# Fitting a minibinder to an SRPBCC family protein

The starting design is a 67-residue minibinder that lays its first helix against a helix and nearby loops of its target, an SRPBCC family protein from Betaproteobacteria. All structures and outcomes here are computed, with no affinity measurements behind them.

Target: MLTGSSCAAAAAPSAPLLVTRSIVVSAPADKVWKVVGNFGDMSYFSAAVKSTEIVSGRNNQPGAQRRITLKEGGVVVETLTARKERPYRLSYRMDESPLPVSNYRSTISVIPSGQDSKVTWSGQFNSRAAAEDGDQVAVKAITGLYDAGLASIKEVAER

Starting design: MKKEVVKALFSFQQGLRSSKGYQKDKELREFFREWIKELEKTKKKTKDKEFKKELDEEIEYYKKRLK

Computed backbone of the complex, before any changes:
Amino acid sequence: MLTGSSCAAAAAPSAPLLVTRSIVVSAPADKVWKVVGNFGDMSYFSAAVKSTEIVSGRNNQPGAQRRITLKEGGVVVETLTARKERPYRLSYRMDESPLPVSNYRSTISVIPSGQDSKVTWSGQFNSRAAAEDGDQVAVKAITGLYDAGLASIKEVAER
Amino acid sequence: MKKEVVKALFSFQQGLRSSKGYQKDKELREFFREWIKELEKTKKKTKDKEFKKELDEEIEYYKKRLK
Repeated sequence: MLTGSSCAAAAAPSAPLLVTRSIVVSAPADKVWKVVGNFGDMSYFSAAVKSTEIVSGRNNQPGAQRRITLKEGGVVVETLTARKERPYRLSYRMDESPLPVSNYRSTISVIPSGQDSKVTWSGQFNSRAAAEDGDQVAVKAITGLYDAGLASIKEVAER
Repeated sequence: MKKEVVKALFSFQQGLRSSKGYQKDKELREFFREWIKELEKTKKKTKDKEFKKELDEEIEYYKKRLK
């Protein structure tokens, strides 16, 4: 019970929130990976993303940092933490964001499924929303982001 | 724009509205105008009455932000 006694003392971390969304893409996994596996290029997600730029490190190498400008003008900064092509997997953390989340880390994976692919976008985070329903706000925002992103990957990869 | 992409974007945008960063950005006016145009275009293409109602609610929200 450290209410009001010290802002420097971290509150005990609550259990993180988890969001996992998936979509089936009617394309082979290597084609899907060419769309989603380039950390510095989110052009598949033009529905929400205005631009993507590598601002530190080397693209597609752990430690690379991307700056994403949203169509709403907000800026998201993320650092690549892991990238593999066996299995196709891209993991990163969010360093700065207008989103109502903190301690955000995420993984995108592409797994062959017969002649198709299953693309899964998973995130772990805490809510930063001030409202008493802040967890619901954060989950709703991230779920919407992932669903829009997955639908965008599907559209581009199936061309 | 496909209904499922639009509805997913609504969820994302509603979460952004709840953050302090979203409320600080006056440069969002051009985005509001462009987004209203896209939603109006989507509205003309759909016959789903419930989706039209949802589109109208979002359009009105952004129009109010423009004054």

On the binder's first helix, Phe12 sits among target Leu70, Leu99, Gly144 and Leu145, while Gln13 and Gln14 hydrogen-bond to target Glu72 and Lys140, respectively. The binder also meets Glu72 through Leu16, through Tyr22 in the following loop, and through Phe31 on its second helix.

## 1. F12Y/L16V

Binder Phe12 occupies its leucine-lined site, and Leu16 rests on target Glu72, Pro98 and Leu99. What happens when the first gains a hydroxyl and the second shortens?

Prediction: Computed binding goes down sharply, and no reliable pose emerges. Burying a hydroxyl or losing leucine's reach could each be costly.

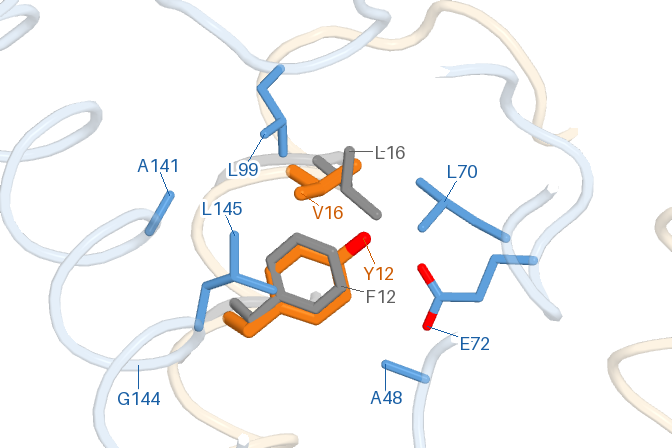
F12Y/L16V, with old side chains gray, new ones orange, and target residues including Leu70, Leu99 and Leu145 blue. In every panel, a dashed line is a polar contact in that particular model; a bond that most other predictions lack is treated as absent in the text.

## 2. G15M/D25T/L28H/F31M

Binder Gly15 grazes target Pro100, Val137 and Ala141, while loop residue Asp25 has no lasting partner. On the second helix, Leu28 brushes target Glu72 and Gly73, and Phe31 covers target Lys71 and Glu72. Does reshaping both helices help?

Prediction: The modelled interface deteriorates. Met15 gains packing around target Leu99 and Val137, and His28 hydrogen-bonds to the backbone of target Gly74. However, Met31 shifts to target Lys50, Thr69 and Gly73, and binder Gln14 loses its hydrogen bond. The disruption may outweigh the gains.

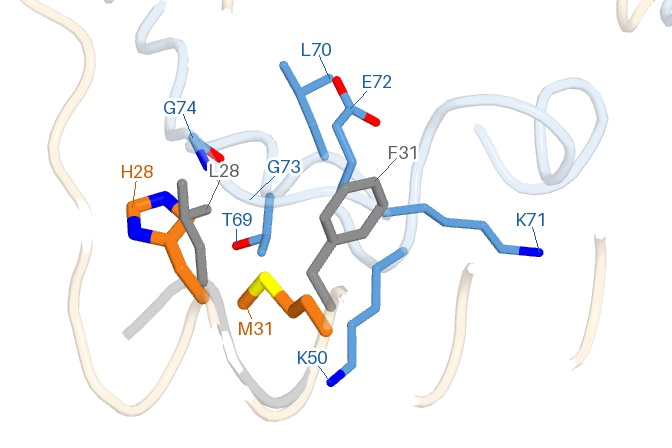
F31M/L28H near target Lys50, Thr69 and Gly74, with the old binder laid onto the new pose.

## 3. A8K/S19A/L28S/F31R

Binder Ala8 lies against target Gly144, Asp147 and Ala148, and Ser19 hydrogen-bonds to the backbone of target Pro98. Binder Leu28 and Phe31 border target Glu72. How does a more positively charged mutant fare?

Prediction: Computed binding goes down. Lys8 no longer packs against target Gly144, Ala19 trades its hydrogen bond for contact with target Pro100, Ser28 disengages, and Arg31 moves to target Gly73. Thinner packing around Glu72 may contribute.

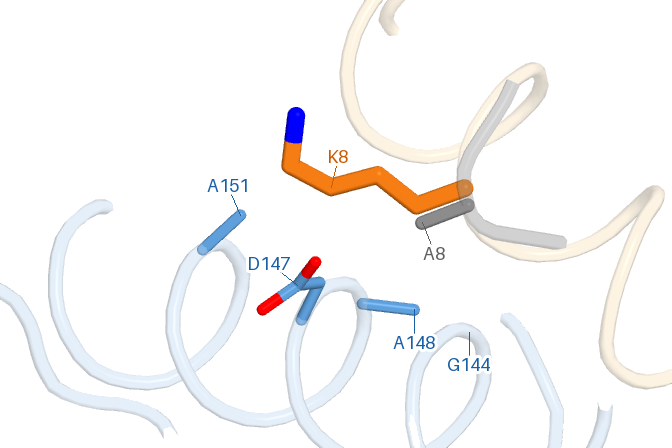
A8K beside target Gly144, Asp147 and Ala148.

## 4. L9I/S18Q/D25N/F31A

Binder Leu9 touches target Ala47 and Ala148, Ser18 skims target Val137, and Asp25 is unengaged. What if these change as Phe31 gives up its ring beside target Lys71 and Glu72?

Prediction: The modelled interface deteriorates. Gln18 reaches target Pro100 and Val137, but Ile9 keeps only Ala47 and Ala31 only Glu72. Lost hydrophobic coverage is a plausible cause, though no change is isolated.

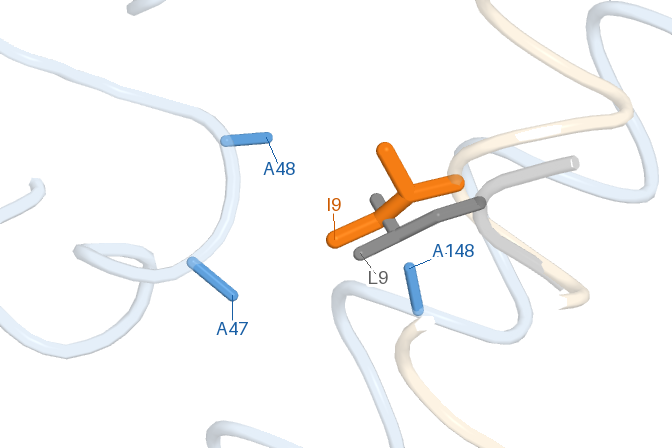
L9I near target Ala47, Ala48 and Ala148.

## 5. L9I/F31L

Binder Leu9 bridges target Ala47 and Ala148, and Phe31 lies along target Lys71 and Glu72. Can other hydrophobic residues stand in?

Prediction: Computed binding goes down steeply, leaving no trustworthy pose to inspect. Shape may matter at either position: isoleucine branches nearer the backbone, and leucine lacks a flat ring.

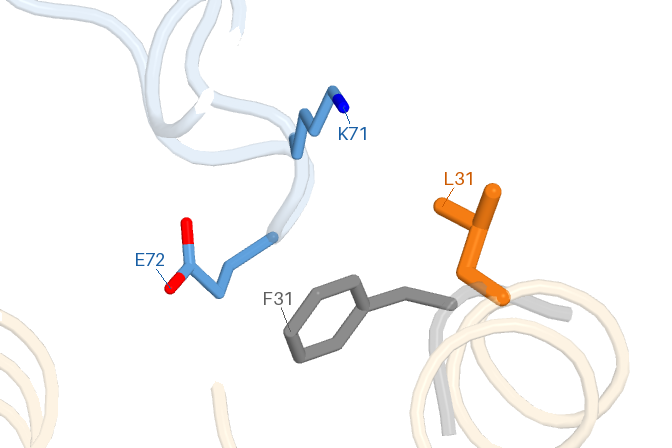
F31L beside target Lys71 and Glu72, with the mutant laid onto the earlier design's pose.

## 6. F12M/L28V

Binder Phe12 contacts target Leu70, Leu99, Gly144 and Leu145, while Leu28 just reaches target Glu72 and Gly73. What do a flexible methionine and a smaller valine bring?

Prediction: Computed binding holds roughly steady. Met12 retains only Leu145, Val28 stays marginal, and binder Gln13 loses its hydrogen bond. The contacts do not explain this tolerance, though methionine preserves the hydrophobic character.

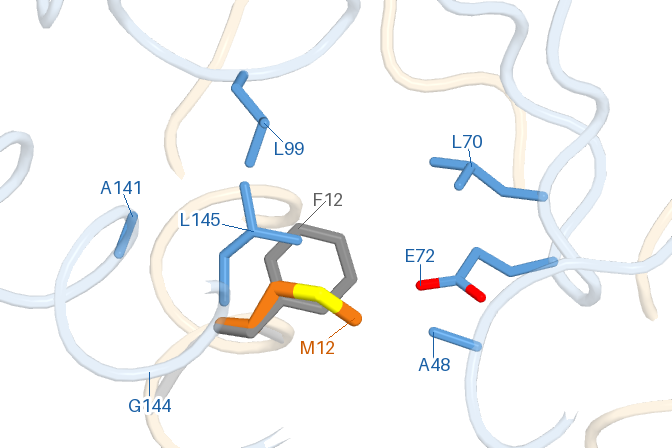
F12M among target Leu70, Leu99 and Leu145.

## 7. F12M/D25Y

Suppose methionine again replaces binder Phe12 among the target leucines, while the unengaged Asp25 becomes tyrosine. What follows?

Prediction: The modelled interface deteriorates severely, with no dependable pose. Comparison with the previous mutant casts suspicion on Tyr25, perhaps through the loop's shape, but the two also differ at position 28.

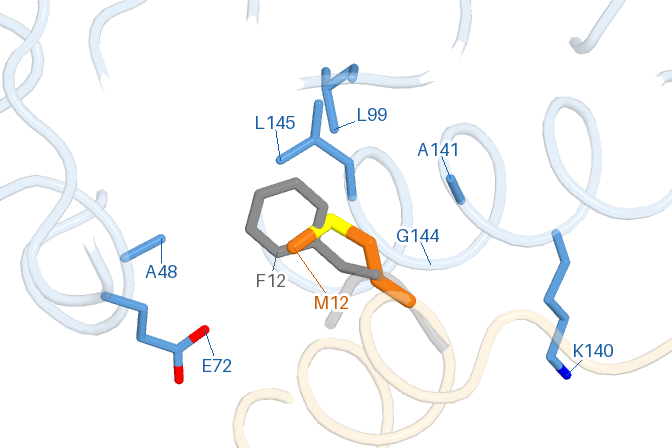
F12M near target Leu99, Ala141 and Leu145.

## 8. F32W

Binder Phe32, on the second helix, makes no persistent target contact. Does a larger ring there matter?

Prediction: Computed binding goes up, and this mutant replaces the start as the best design so far. Trp32 has no steady partner either, and some contacts elsewhere disappear, so the contacts offer no explanation. Better packing within the binder is one possibility.

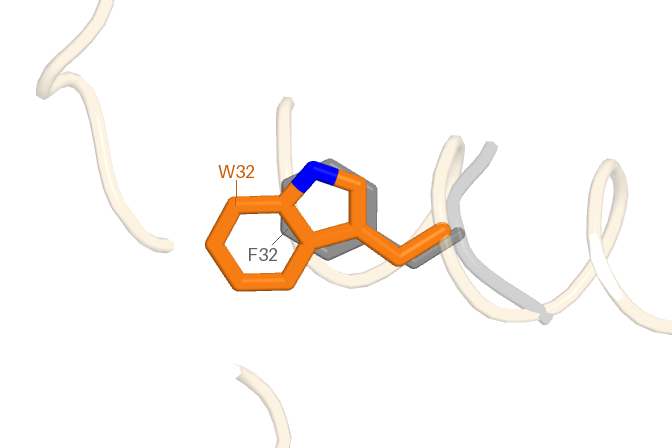
F32W, with no target residue close enough to draw.

## 9. V5L/L28I

Binder Val5, early in the first helix, touches target Ala151, and Leu28 grazes target Glu72. What comes of lengthening one and moving the other's branch?

Prediction: The modelled interface improves, and both changes carry forward. Leu5 spans target Ala47 and Ala148, while Ile28 and binder Tyr22 settle against Glu72. Small alanines probably leave room for leucine's reach, although either change could drive the gain.

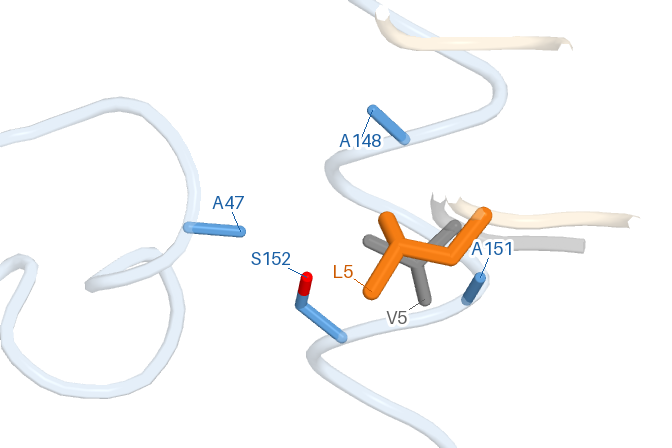
V5L near target Ala47, Ala148 and Ala151.

## 10. K2S/A8G/S19L/I28V

Binder Lys2 has no stable partner, Ala8 faces the target helix at Gly144, Asp147 and Ala148, Ser19 bonds to the backbone of target Pro98, and Ile28 meets target Glu72. What if position 19 grows while the others shrink?

Prediction: Computed binding goes up, making this the best design so far. Ser2 hydrogen-bonds to target Glu155 through both backbone and side chain, and Leu19 rests on target Pro100. Gly8 and Val28 make only glancing contact. The new polar anchor and the nonpolar packing on proline may share the credit.

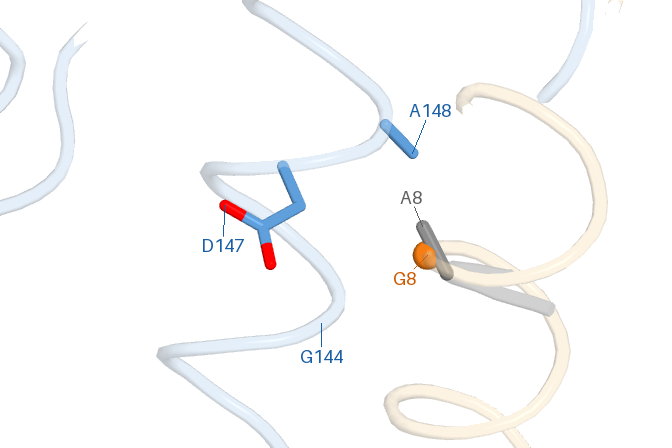
A8G opposite target Gly144, Asp147 and Ala148.

## 11. S11N

Binder Ser11 now only skims target Lys140, Ala141 and Gly144. Would a longer polar side chain make a difference?

Prediction: The modelled interface is about as good as before, so serine stays. Asn11 leans on Lys140 but adds no hydrogen bond, which may be why little changes.

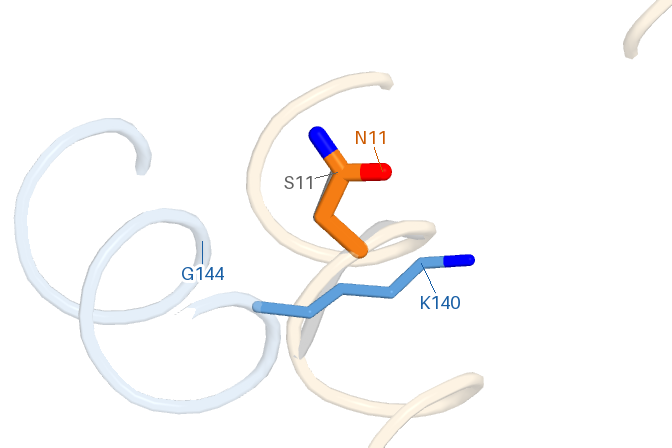
S11N beside target Lys140 and Gly144.

## 12. D25N

Binder Asp25 sits in the loop without a regular target partner. What does removing its charge do?

Prediction: Computed binding is essentially unchanged, and aspartate remains. Asn25 is equally unengaged, suggesting that this charge matters little.

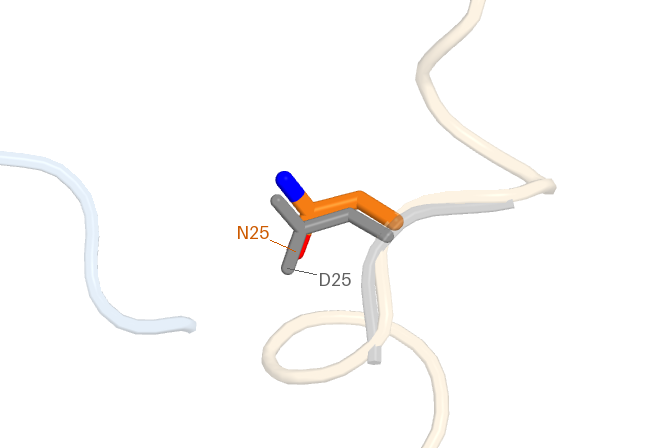
D25N, with no target residue near enough to show.

## 13. S2E/G8A

Binder Ser2 hydrogen-bonds to target Glu155, and Gly8 lightly brushes the target helix. How do glutamate and a restored alanine compare?

Prediction: Computed binding goes down. Ala8 regains target Gly144, Asp147 and Ala148, but Glu2 loses the hold on Glu155. Lost hydrogen bonds and repulsion between carboxylates are likely causes, though a cost from alanine cannot be excluded.

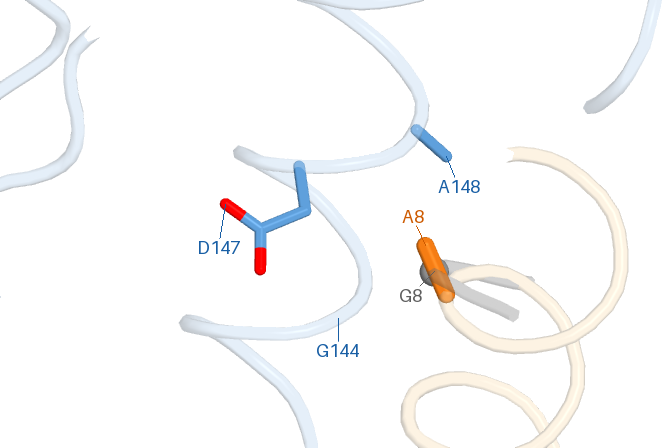
G8A against target Gly144, Asp147 and Ala148.

## 14. K20P/K24P

Binder Lys20 and Lys24 lie between the first two helices, neither steadily touching the target. What happens with proline at both?

Prediction: The modelled interface improves, and the pair is kept. Neither proline engages the target, but binder Gln13 recovers its hydrogen bond to target Glu72, and Leu16 exchanges target Leu99 for Pro98. Proline restricts backbone motion, so a stiffer loop may help position the helices.

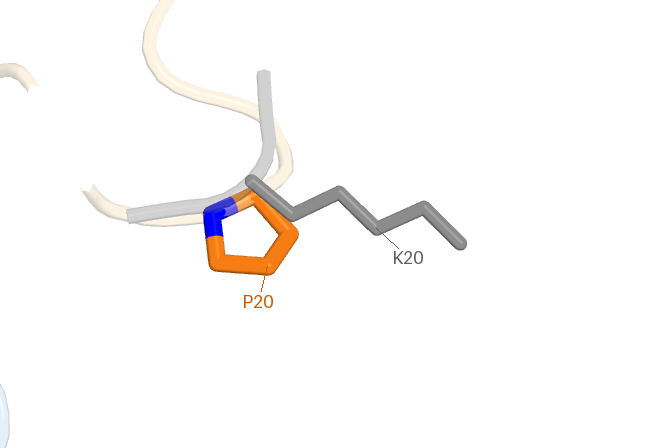
K20P, with no target residue within drawing range.

## 15. S11N/Q13F

In the best design so far, Ser11 rests on target Lys140 and Gln13 hydrogen-bonds to target Glu72. What results from an amide at 11 and a ring at 13?

Prediction: Computed binding stays about level, and neither change is adopted. Asn11 keeps Lys140, Phe13 meets target Ala48 and Glu72, and binder Leu9 and Phe12 reach target Phe45. Added packing may offset the lost hydrogen bond.

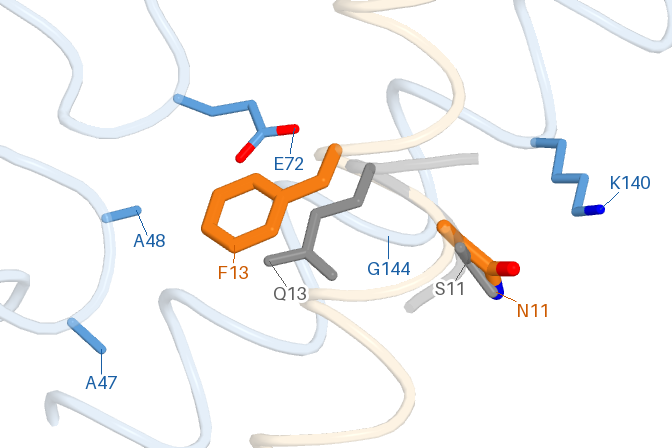
Q13F/S11N near target Ala48, Glu72 and Lys140.

## 16. M1S/F12N

Binder Met1 hardly reaches target Ala47 and Glu155, while Phe12 nestles against target Leu99, Gly144 and Leu145. Can smaller polar residues serve?

Prediction: Computed binding goes down dramatically, and no convincing pose remains. An amide probably suits the leucine-lined site poorly, although the effect of M1S is not separated.

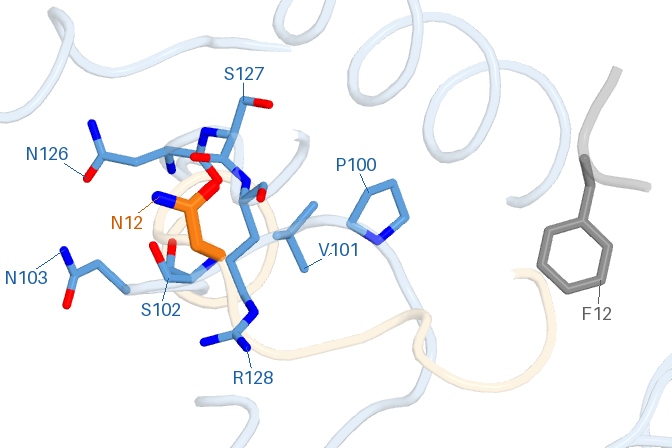
F12N near target Pro100, Val101 and Ser102, with the mutant laid onto the earlier design's pose.

## What does this target want?

The best design overall is mutant 14, whose predicted binding is far above that of the start. It carries K2S/V5L/A8G/S19L/K20P/K24P/L28V/F32W.

Final design: MSKELVKGLFSFQQGLRSLPGYQPDKEVREFWREWIKELEKTKKKTKDKEFKKELDEEIEYYKKRLK

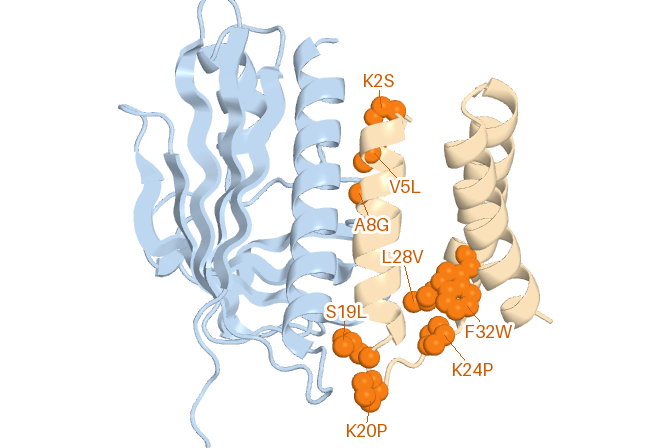
The final complex, with the target pale blue, the binder pale orange, and side chains that differ from the start as orange spheres.

The predictions favor a hydrophobic stripe along the binder's first helix and into its loop. Leu5 and Leu9 cover target Ala47 and Ala148, Phe12 sits against target Leu99, Gly144 and Leu145, and Leu16 and Leu19 meet target Pro98 and Pro100. Position 8, facing the target helix, stays small.

Polar anchors flank this stripe, with binder Ser2 bonding to target Glu155 and Gln14 to target Lys140. In the final model, target Glu72 takes hydrogen bonds from binder Gln13, Tyr22 and Trp32, while Val28 and Phe31 pack alongside it. The binder's loop fares better with prolines at 20 and 24, and asparagine is tolerated at 11 or 25.

The predictions disfavor mutants with polar groups at binder position 12, glutamate at 2, isoleucine at 9 or tyrosine at 25, as well as those that remove the Phe31 ring. Each of these warnings comes from combined changes, so the individual costs remain uncertain.